The target is a glycosyltransferase family A protein from the cyanobacterium *Kovacikia minuta*, and the sequence used may be only one domain of it. Glycosyltransferases transfer sugar units from activated donors to acceptor molecules.

Target sequence: MPKSVPSPISLIVTVYNRAAYLPLTLDRILAQTQPNFELLIWDDGSTDNSLQIAQSYAFTDDRIRVISAPHQGISLSLKSAIALHLLSLPRLGR

The binder was a nanobody, a single antibody domain that contacts its target mainly through three loops, CDR1 to CDR3. Its residues are numbered sequentially along the chain.

Starting design: QVQLVESGGGSVQAGGSLRLSCVASGDISSFLYVGWFRQAPGKEREGVAALEVSSGTTYYADSVKGRFTVSLDNAKNTVYLQMNSLKPEDTALYYCAAKRPGFYTSPRLSSMDYWGQGTQVTVSA

Backbone model:
């Protein structure tokens, strides 16, 4: 029997006040030839349209989740996003 | 227990208009998002339009922008979808959906907590 394919690739994008560039980044991710991925967009308390842009992408693509968080800086945001991703993995028997 | 009940579906010729209504049994002002999804025969369910209740911000699929308008009437506990310039490609079962406040803030399909039964929209050429 053939072995099952691997789980989706997990991608994390942290964003803070990058509305002008966020569509370019997201469009590149969505254009990848590997369609089997999950994307977490962590908005680090943006004051521009970054959050609304992220939510628009998530509305049309169910692989995308968004977190809106108080501003804490990119390094801490990335650590928080990674930790959240690990906690959100399915558990056997649950 | 929240129930969502759609109405307003039907048959119309291309170029026509329909208005869908969705009445909520619970207080609609308590949701983060309310919105509309659709499923055409042989296709996966997809987002059509959503509204963030507190801000009034709206989101639309590219295929319906400029033709469809989502709106909310808090007094009637009802969300609407005004569909203008209908095309045969808009033929689908249309569902009302709602999302409670939660950790994730996106209006994506898999995040919706409550679903209606659906109302059929058929657009003939």
């Amino acid at each position: 029997m053939p072995k099952s394919v691997p789980s989706p690739i997990s991608l994390i994008v942290t964003v803070y006040n990058r509305a002008a560039y966020l569509p370019l980044t997201l469009d590149r991710i969505l254009a990848q030839t590997q369609p089997n991925f999950e994307l977490l967009i962590w908005d680090d308390g943006s004051t521009d349209n970054s959050l609304q842009i992220a939510q628009s992408y998530a509305f049309t693509d169910d692989r995308i989740r968004v977190i809106s968080a108080p501003h804490q800086g990119i390094s801490l945001s990335l650590k928080s996003a990674i930790a959240l991703h690990l906690l959100s993995l399915p558990r056997l028997g649950r | 227990q929240v129930q969502l009940v759609e109405s307003g579906g039907g048959s119309v010729q291309a170029g026509g208009s329909l208005r869908l209504s969705c009445v909520a049994s619970g207080d609609i002002s308590s949701f983060l998002y309310v919105g509309w999804f659709r499923q055409a025969p042989g296709k996966e369910r997809e987002g059509v339009a959503a509204l963030e209740v507190s801000s009034g911000t709206t989101y639309y699929a590219d295929s319906v922008k400029g033709r469809f308008t989502v709106s909310l009437d808090n007094a009637k506990n009802t969300v609407y979808l005004q569909m203008n310039s209908l095309k045969p490609e808009d033929t689908a079962l249309y569902y009302c959906a709602a999302k409670r406040p939660g950790f994730y803030t996106s209006p994506r399909l898999s995040s919706m907590d409550y679903w209606g039964q659906g109302t059929q929209v058929t657009v003939s050429a």

The site lay where the end of a target helix, including Gln55, Ser56 and Phe59, met a short loop with Asp62 and a strand running from Ile64 to Ser68. Leu84, from another helix, lay beside the strand. It was therefore a mixed surface, with greasy patches at Phe59 and at Ile67 and Leu84, and polar or charged groups at Gln55, Asp62 and Arg65. In the starting design, CDR3 covered most of it, while Tyr33 of CDR1 and Tyr59 of CDR2 reached the helix. Every structure and outcome described here was computed, and none was measured. Each design carried one edit to the current lead, which at first was the starting design.

### Design 1: Pro107 to Arg

This CDR3 edit was predicted to weaken binding greatly relative to the current lead, which stayed unchanged. Pro107 had packed against the target's Gln55 and Phe59, whereas Arg107 had no reliably predicted placement. A likely reason is the loss of proline's rigid ring, which restrains the loop's backbone.

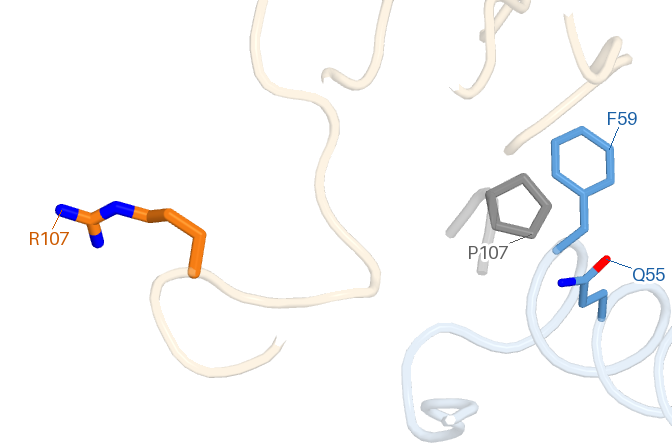
Pro107 to Arg laid onto the earlier design's pose, with the old side chain in gray, the new one in orange and the target's Gln55 and Phe59 in blue. Throughout, dashed lines are the polar contacts of just the one model drawn; a bond that most other predictions lack is treated as absent in the text.

### Design 2: Leu109 to Asp

Predicted binding was far weaker with this CDR3 edit, and the current lead was kept. Leu109 had used its backbone to hydrogen-bond the target's Asp62; the model could not place Asp109 with confidence. The edit set a negative charge beside another, so repulsion probably contributed.

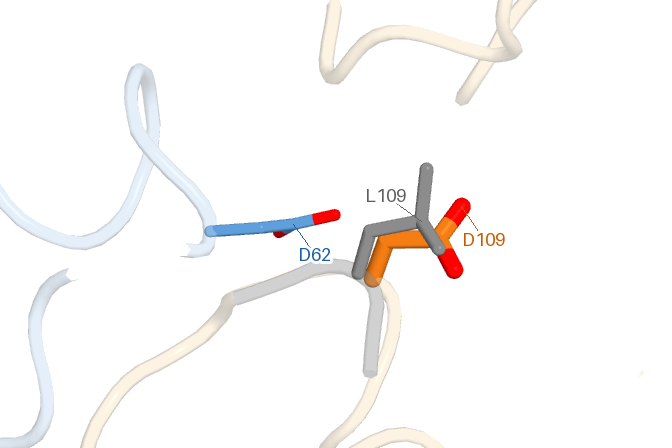
Leu109 to Asp, shown with the target's Asp62.

### Design 3: Pro107 to Asn

Here too, predicted binding fell far below that of the current lead, and the edit was dropped. Proline's packing on the target's Gln55 and Phe59 gave way to an uncertain pose. Asparagine is small and uncharged, yet it also lacks the restraining ring, which may be what mattered.

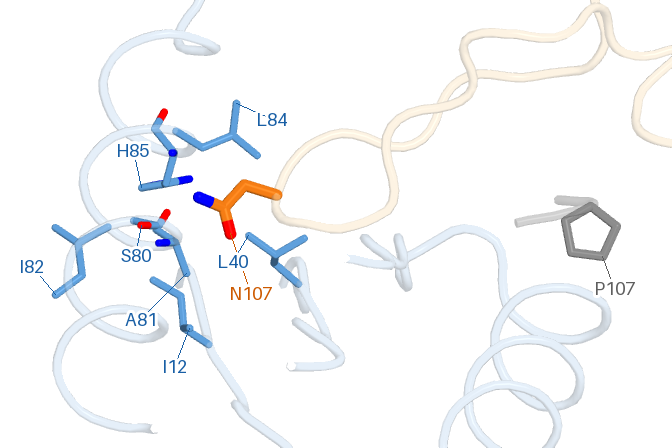
Pro107 to Asn laid onto the earlier design's pose, with target residues including Leu40, Ile82 and Leu84.

### Design 4: Tyr33 to Val

This edit in CDR1 was predicted to weaken binding, so the current lead remained in place. Tyr33 had made a hydrogen bond to the target's Gln55, and Val33 made no lasting contact with the target. Valine's side chain cannot hydrogen-bond, which offers a simple explanation.

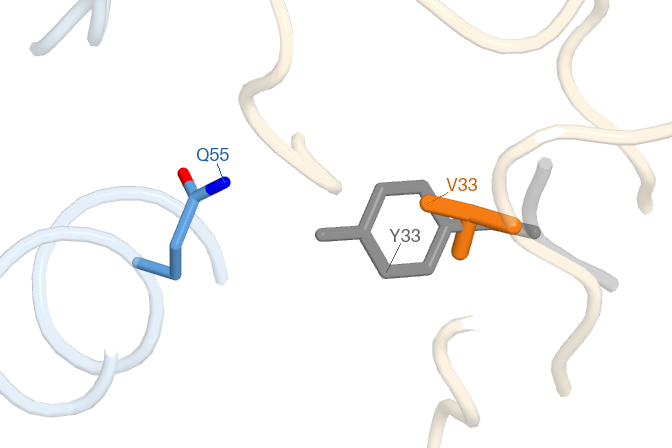
Tyr33 to Val, shown with the target's Gln55.

### Design 5: Arg108 to Ala

Predicted binding was essentially unchanged, and the edit was not carried forward. Arg108, in CDR3, had formed a salt bridge with the target's Asp62 and a hydrogen bond to that residue's backbone, but it also sat near the like-charged Arg65. Ala108 only grazed its surroundings, while the binder's Ser110 gained a hydrogen bond to Arg65. The salt bridge may have been worth little overall, given the positive charge next to it.

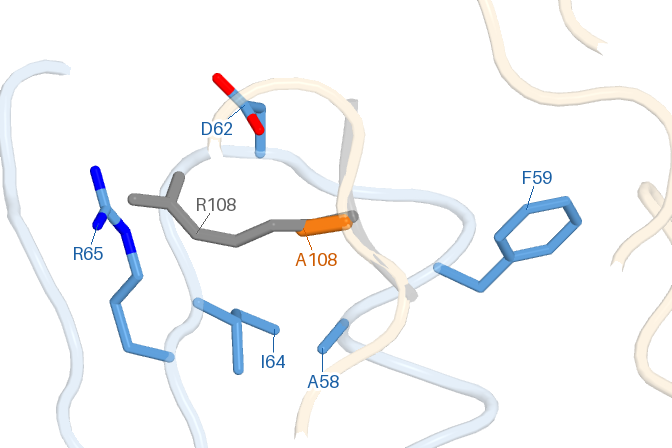
Arg108 to Ala, shown with target residues including Phe59, Asp62 and Arg65.

### Design 6: Phe103 to Ile

This CDR3 edit was predicted to strengthen binding, and Ile103 entered the current lead. Phe103 had packed on the target's Ile67 and Leu84; Ile103 kept only the contact with Leu84. Meanwhile, the binder's neighboring Tyr104 gained packing on the target's Leu40. The smaller side chain may have given Tyr104 more room, though the contacts do not prove it.

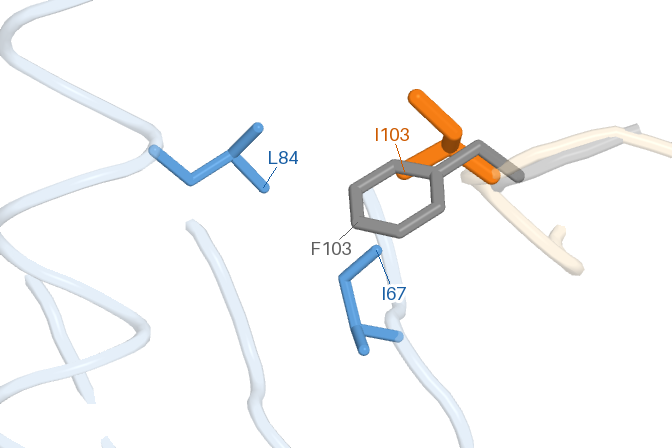
Phe103 to Ile, shown with the target's Ile67 and Leu84.

### Design 7: Tyr104 to Gln

Predicted binding was far weaker than that of the current lead, which kept its tyrosine. Tyr104, in CDR3, had packed across the target's Leu40, Arg65, Ile67 and Leu84 and hydrogen-bonded Arg65. No trustworthy position emerged for Gln104. Glutamine is polar but has no aromatic ring, so it was probably a poor match for this largely greasy patch.

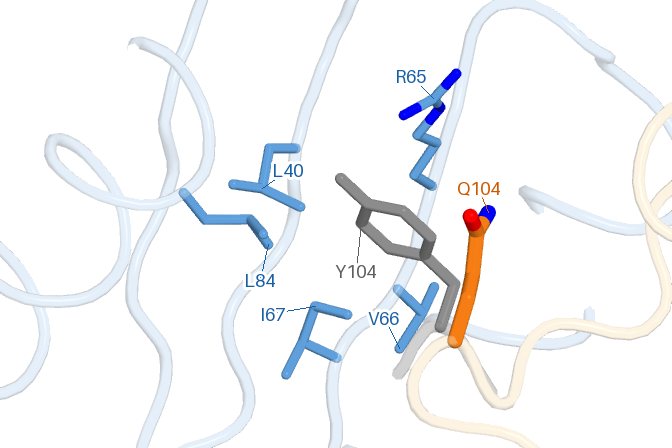
Tyr104 to Gln, shown with target residues including Leu40, Arg65, Ile67 and Leu84.

### Design 8: Arg108 to Lys

The model predicted much weaker binding for this edit, and Arg108 stayed in the current lead. Lys108 hydrogen-bonded the backbones of the target's Asp62 and Ile64 and packed on both residues, but the salt bridge to Asp62 was gone. The binder's Leu109 also lost its backbone hydrogen bond to Asp62. Since removing the charged side chain altogether had cost almost nothing, the lost salt bridge alone does not explain so large a drop.

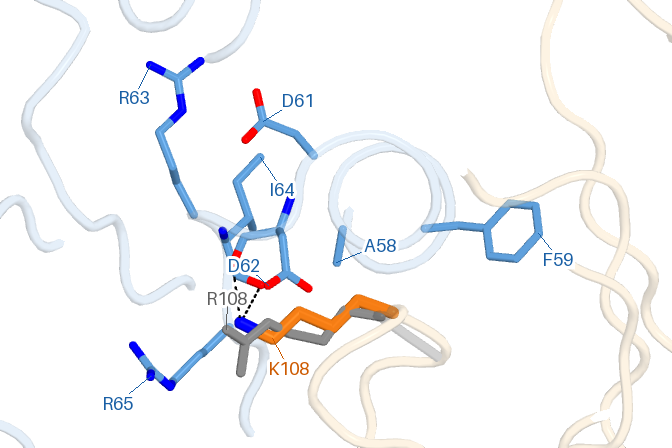
Arg108 to Lys, shown with target residues including Asp62, Ile64 and Arg65.

### Design 9: Ser110 to Lys

With this edit near the end of CDR3, predicted binding was weaker, and the current lead did not change. Ser110 had hydrogen-bonded the target's Asp62 through both its backbone and its side chain. Lys110 kept the backbone bond and packed on Asp62, but the side-chain bond disappeared. That loss may account for the result; lysine's opposite charge evidently did not make up for it in the model.

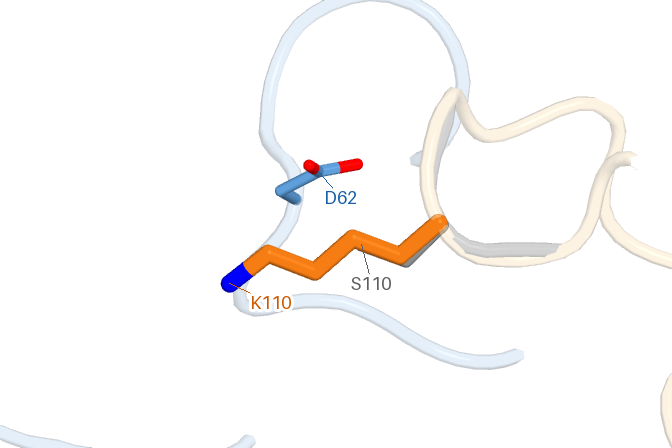
Ser110 to Lys, shown with the target's Asp62.

### Design 10: Thr105 to Asp

This CDR3 edit was predicted to weaken binding and was not kept. Thr105 had hydrogen-bonded the target's Gln55 through both backbone and side chain, and had paired backbone to backbone with Val66. Asp105 preserved the backbone bonds but lost the side-chain one. The binder's Ser106 also exchanged its packing on Val66 for a hydrogen bond to that residue's backbone. The missing bond to Gln55 is the plainest candidate for the cause.

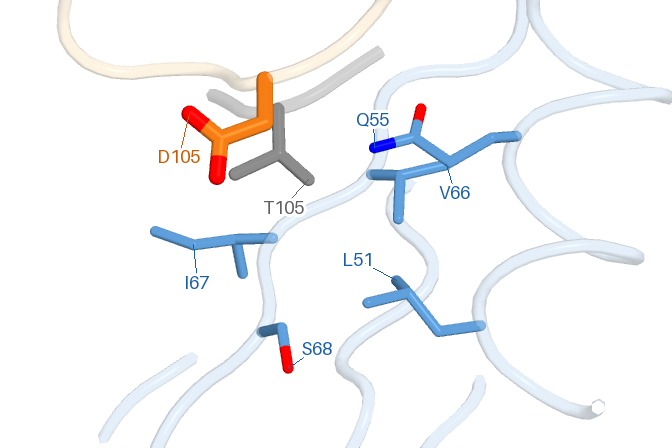
Thr105 to Asp, shown with target residues including Gln55, Val66 and Ser68.

### Design 11: Arg108 to Asn

Predicted binding was stronger than that of the current lead, so Asn108 joined Ile103 in it. The salt bridge to the target's Asp62 was lost, but the Asn108 side chain hydrogen-bonded the backbones of Ala58, Asp61 and Ile64 and packed on Ala58. Elsewhere in the binder, Ser106 gained a hydrogen bond to the backbone of Val66, and Ser110 gained one to Arg65. A short, neutral, polar side chain probably suited these backbone groups and avoided the like charge of Arg65.

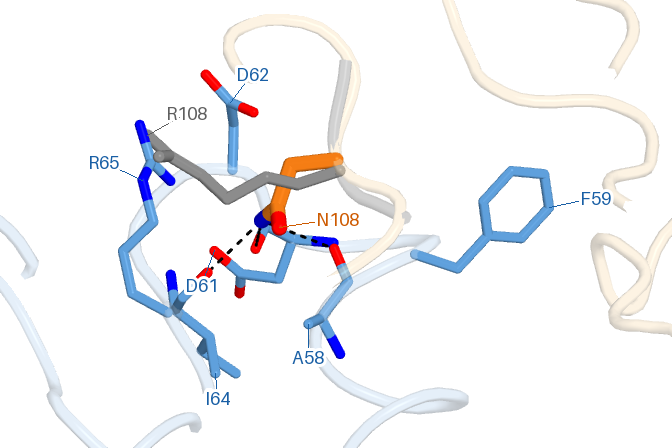
Arg108 to Asn, shown with target residues including Ala58, Asp61, Ile64 and Arg65.

### Design 12: Met112 to Phe

This edit, late in CDR3, was predicted to strengthen binding, and Phe112 was added to the current lead. Neither Met112 nor Phe112 had a steady contact with the target. The changes lay elsewhere in the loop: Thr105 packed on the target's Ser68, and Ser106 gained a backbone hydrogen bond to Gln55, while Asn108 lost its packing on Ala58. The effect may therefore have been indirect, but the contacts do not show how it arose.

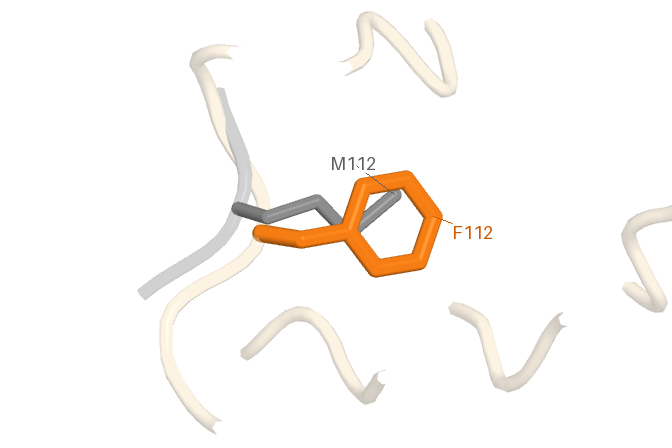
Met112 to Phe, with no target residue close enough to be drawn.

### Design 13: Tyr104 to Gly

Predicted binding was far weaker, and Tyr104 was retained. Its broad packing and its hydrogen bond to the target's Arg65 vanished, leaving Gly104 without steady contact. The binder's Tyr59 also lost packing on Gln52, and Ser106 lost its backbone bond to Gln55. Glycine has no side chain with which to fill the space, a likely reason for the large loss.

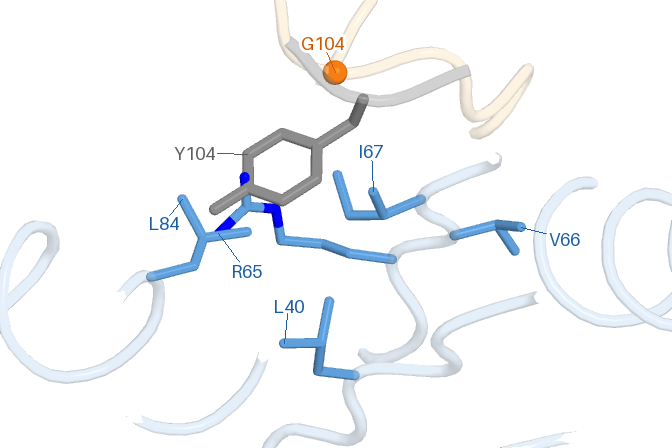
Tyr104 to Gly, shown with target residues including Leu40, Arg65, Ile67 and Leu84.

### Design 14: Asn108 to Glu

The prediction was of far weaker binding, and Asn108 stayed in the current lead. Its side chain had hydrogen-bonded the backbones of the target's Ala58 and Ile64, but Glu108 could not be positioned dependably. Glutamate brings a negative charge close to Asp61 and Asp62, so repulsion is a reasonable inference.

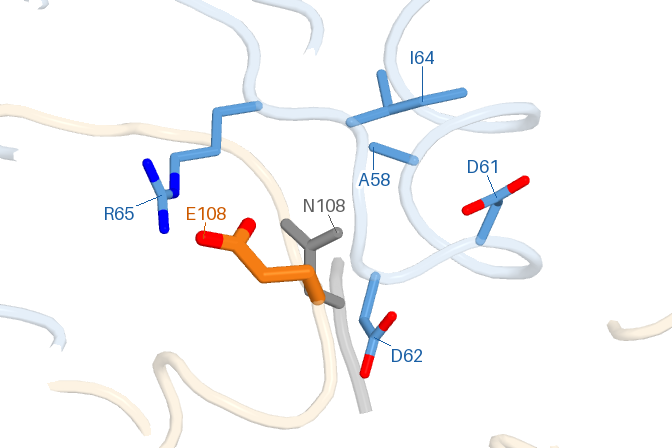
Asn108 to Glu, shown with target residues including Ala58, Asp61, Asp62 and Ile64.

### Design 15: Tyr33 to Lys

This CDR1 edit was predicted to weaken binding severely, leaving the current lead as it was. Tyr33's hydrogen bond to the target's Gln55 was replaced by an unresolved placement. Lysine can form hydrogen bonds, but it is charged and lacks an aromatic ring, which may make it a poor substitute.

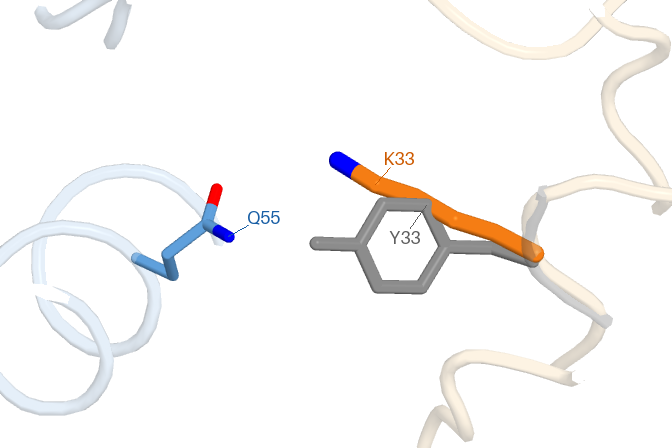
Tyr33 to Lys laid onto the earlier design's pose, with the target's Gln55.

### Design 16: Pro107 to Leu

Predicted binding dropped far below that of the current lead, and Pro107 was kept. Leu107 still packed on the target's Gln55 and Phe59 and even added a backbone hydrogen bond to Gln55. However, Asn108 lost its bonds to the backbones of Ala58 and Ile64, gaining one to Asp62 instead. Greasy contact was evidently not enough; as before, losing proline's restraint may have disturbed the loop.

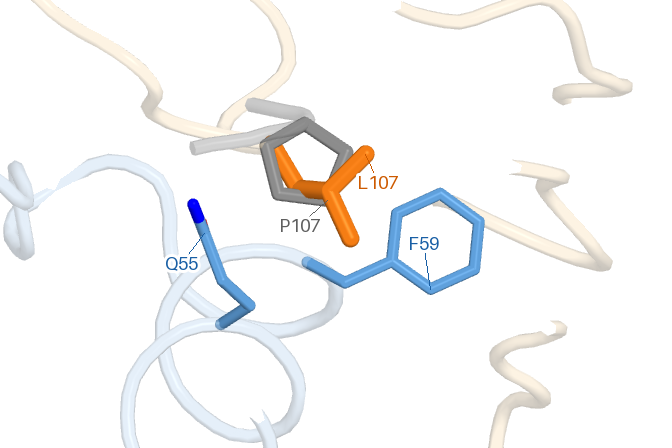
Pro107 to Leu, shown with the target's Gln55 and Phe59.

### Design 17: Thr57 to Leu

Predicted binding was about the same after this CDR2 edit, which was not adopted. Thr57 had only brushed the target's Gln52, whereas Leu57 packed on it. Greasy contact with a polar side chain probably offered little benefit.

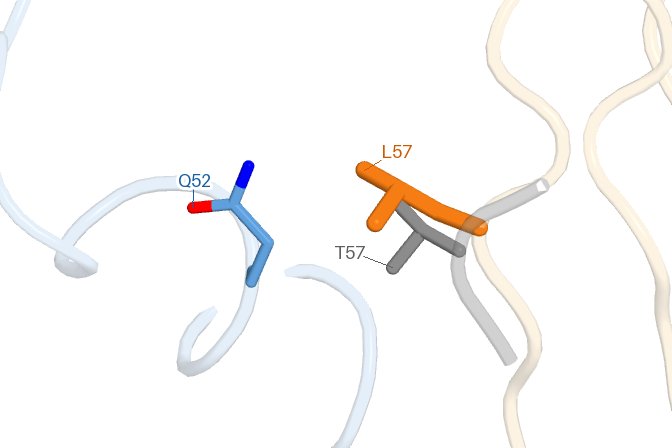
Thr57 to Leu, shown with the target's Gln52.

### Design 18: Tyr33 to Arg

This edit was predicted to weaken binding greatly, and the current lead stood. The hydrogen bond from Tyr33 to the target's Gln55 was lost, and Arg33 had no dependable pose. Like lysine, arginine is charged and has no aromatic ring, so the same inference applies.

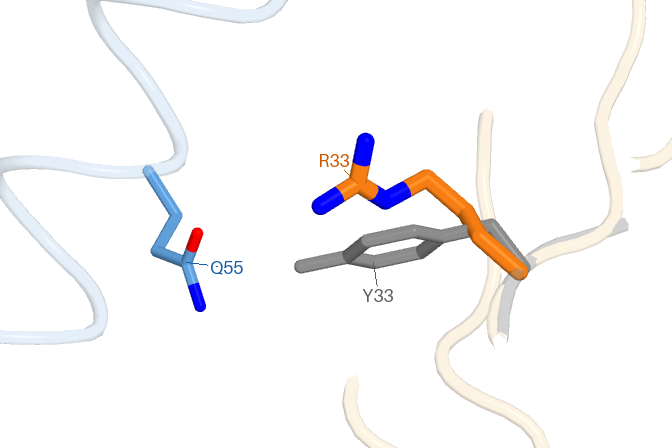
Tyr33 to Arg laid onto the earlier design's pose, with the target's Gln55.

### The final design

The best design carried Phe103 to Ile, Arg108 to Asn and Met112 to Phe. Its predicted binding was far stronger than that of the starting design, and its interface was modelled with confidence.

Final design: QVQLVESGGGSVQAGGSLRLSCVASGDISSFLYVGWFRQAPGKEREGVAALEVSSGTTYYADSVKGRFTVSLDNAKNTVYLQMNSLKPEDTALYYCAAKRPGIYTSPNLSSFDYWGQGTQVTVSA

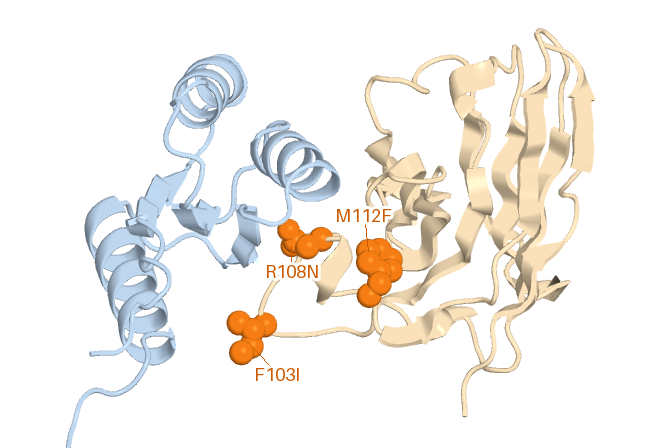
The whole final complex, with the target in pale blue, the binder in pale orange and the side chains that differ from the start as orange spheres.

### What this target wants from a binder

The predictions favored a CDR3 that lies along the target's strand and reaches the neighboring helix and loop. Tyr104 appeared central: a large aromatic side chain able to hydrogen-bond suited the patch formed by Leu40, Arg65, Ile67 and Leu84, and neither glutamine nor glycine replaced it. Beside it, isoleucine was favored over phenylalanine at position 103.

Pro107 was best left alone, since charged, polar and greasy replacements all fared far worse. Tyr33 was likewise favored over valine, lysine and arginine, in keeping with its bond to Gln55. Thr105 and Ser110 were best kept as small side chains that hydrogen-bond Gln55 and Asp62, respectively, though only one replacement was tried at each.

At position 108, short and neutral was the safer choice: asparagine was favored, alanine roughly matched arginine in the starting design, and lysine and glutamate were much worse. Phenylalanine at position 112 was also favored, for reasons the contacts leave open, while position 57 seemed tolerant of the one change tested.

The clearest thing to avoid was new charge. Every edit that introduced a charged side chain was predicted to weaken binding, including a positive one placed beside Asp62. On this surface, the predictions favored well-fitted neutral side chains over attraction between charges.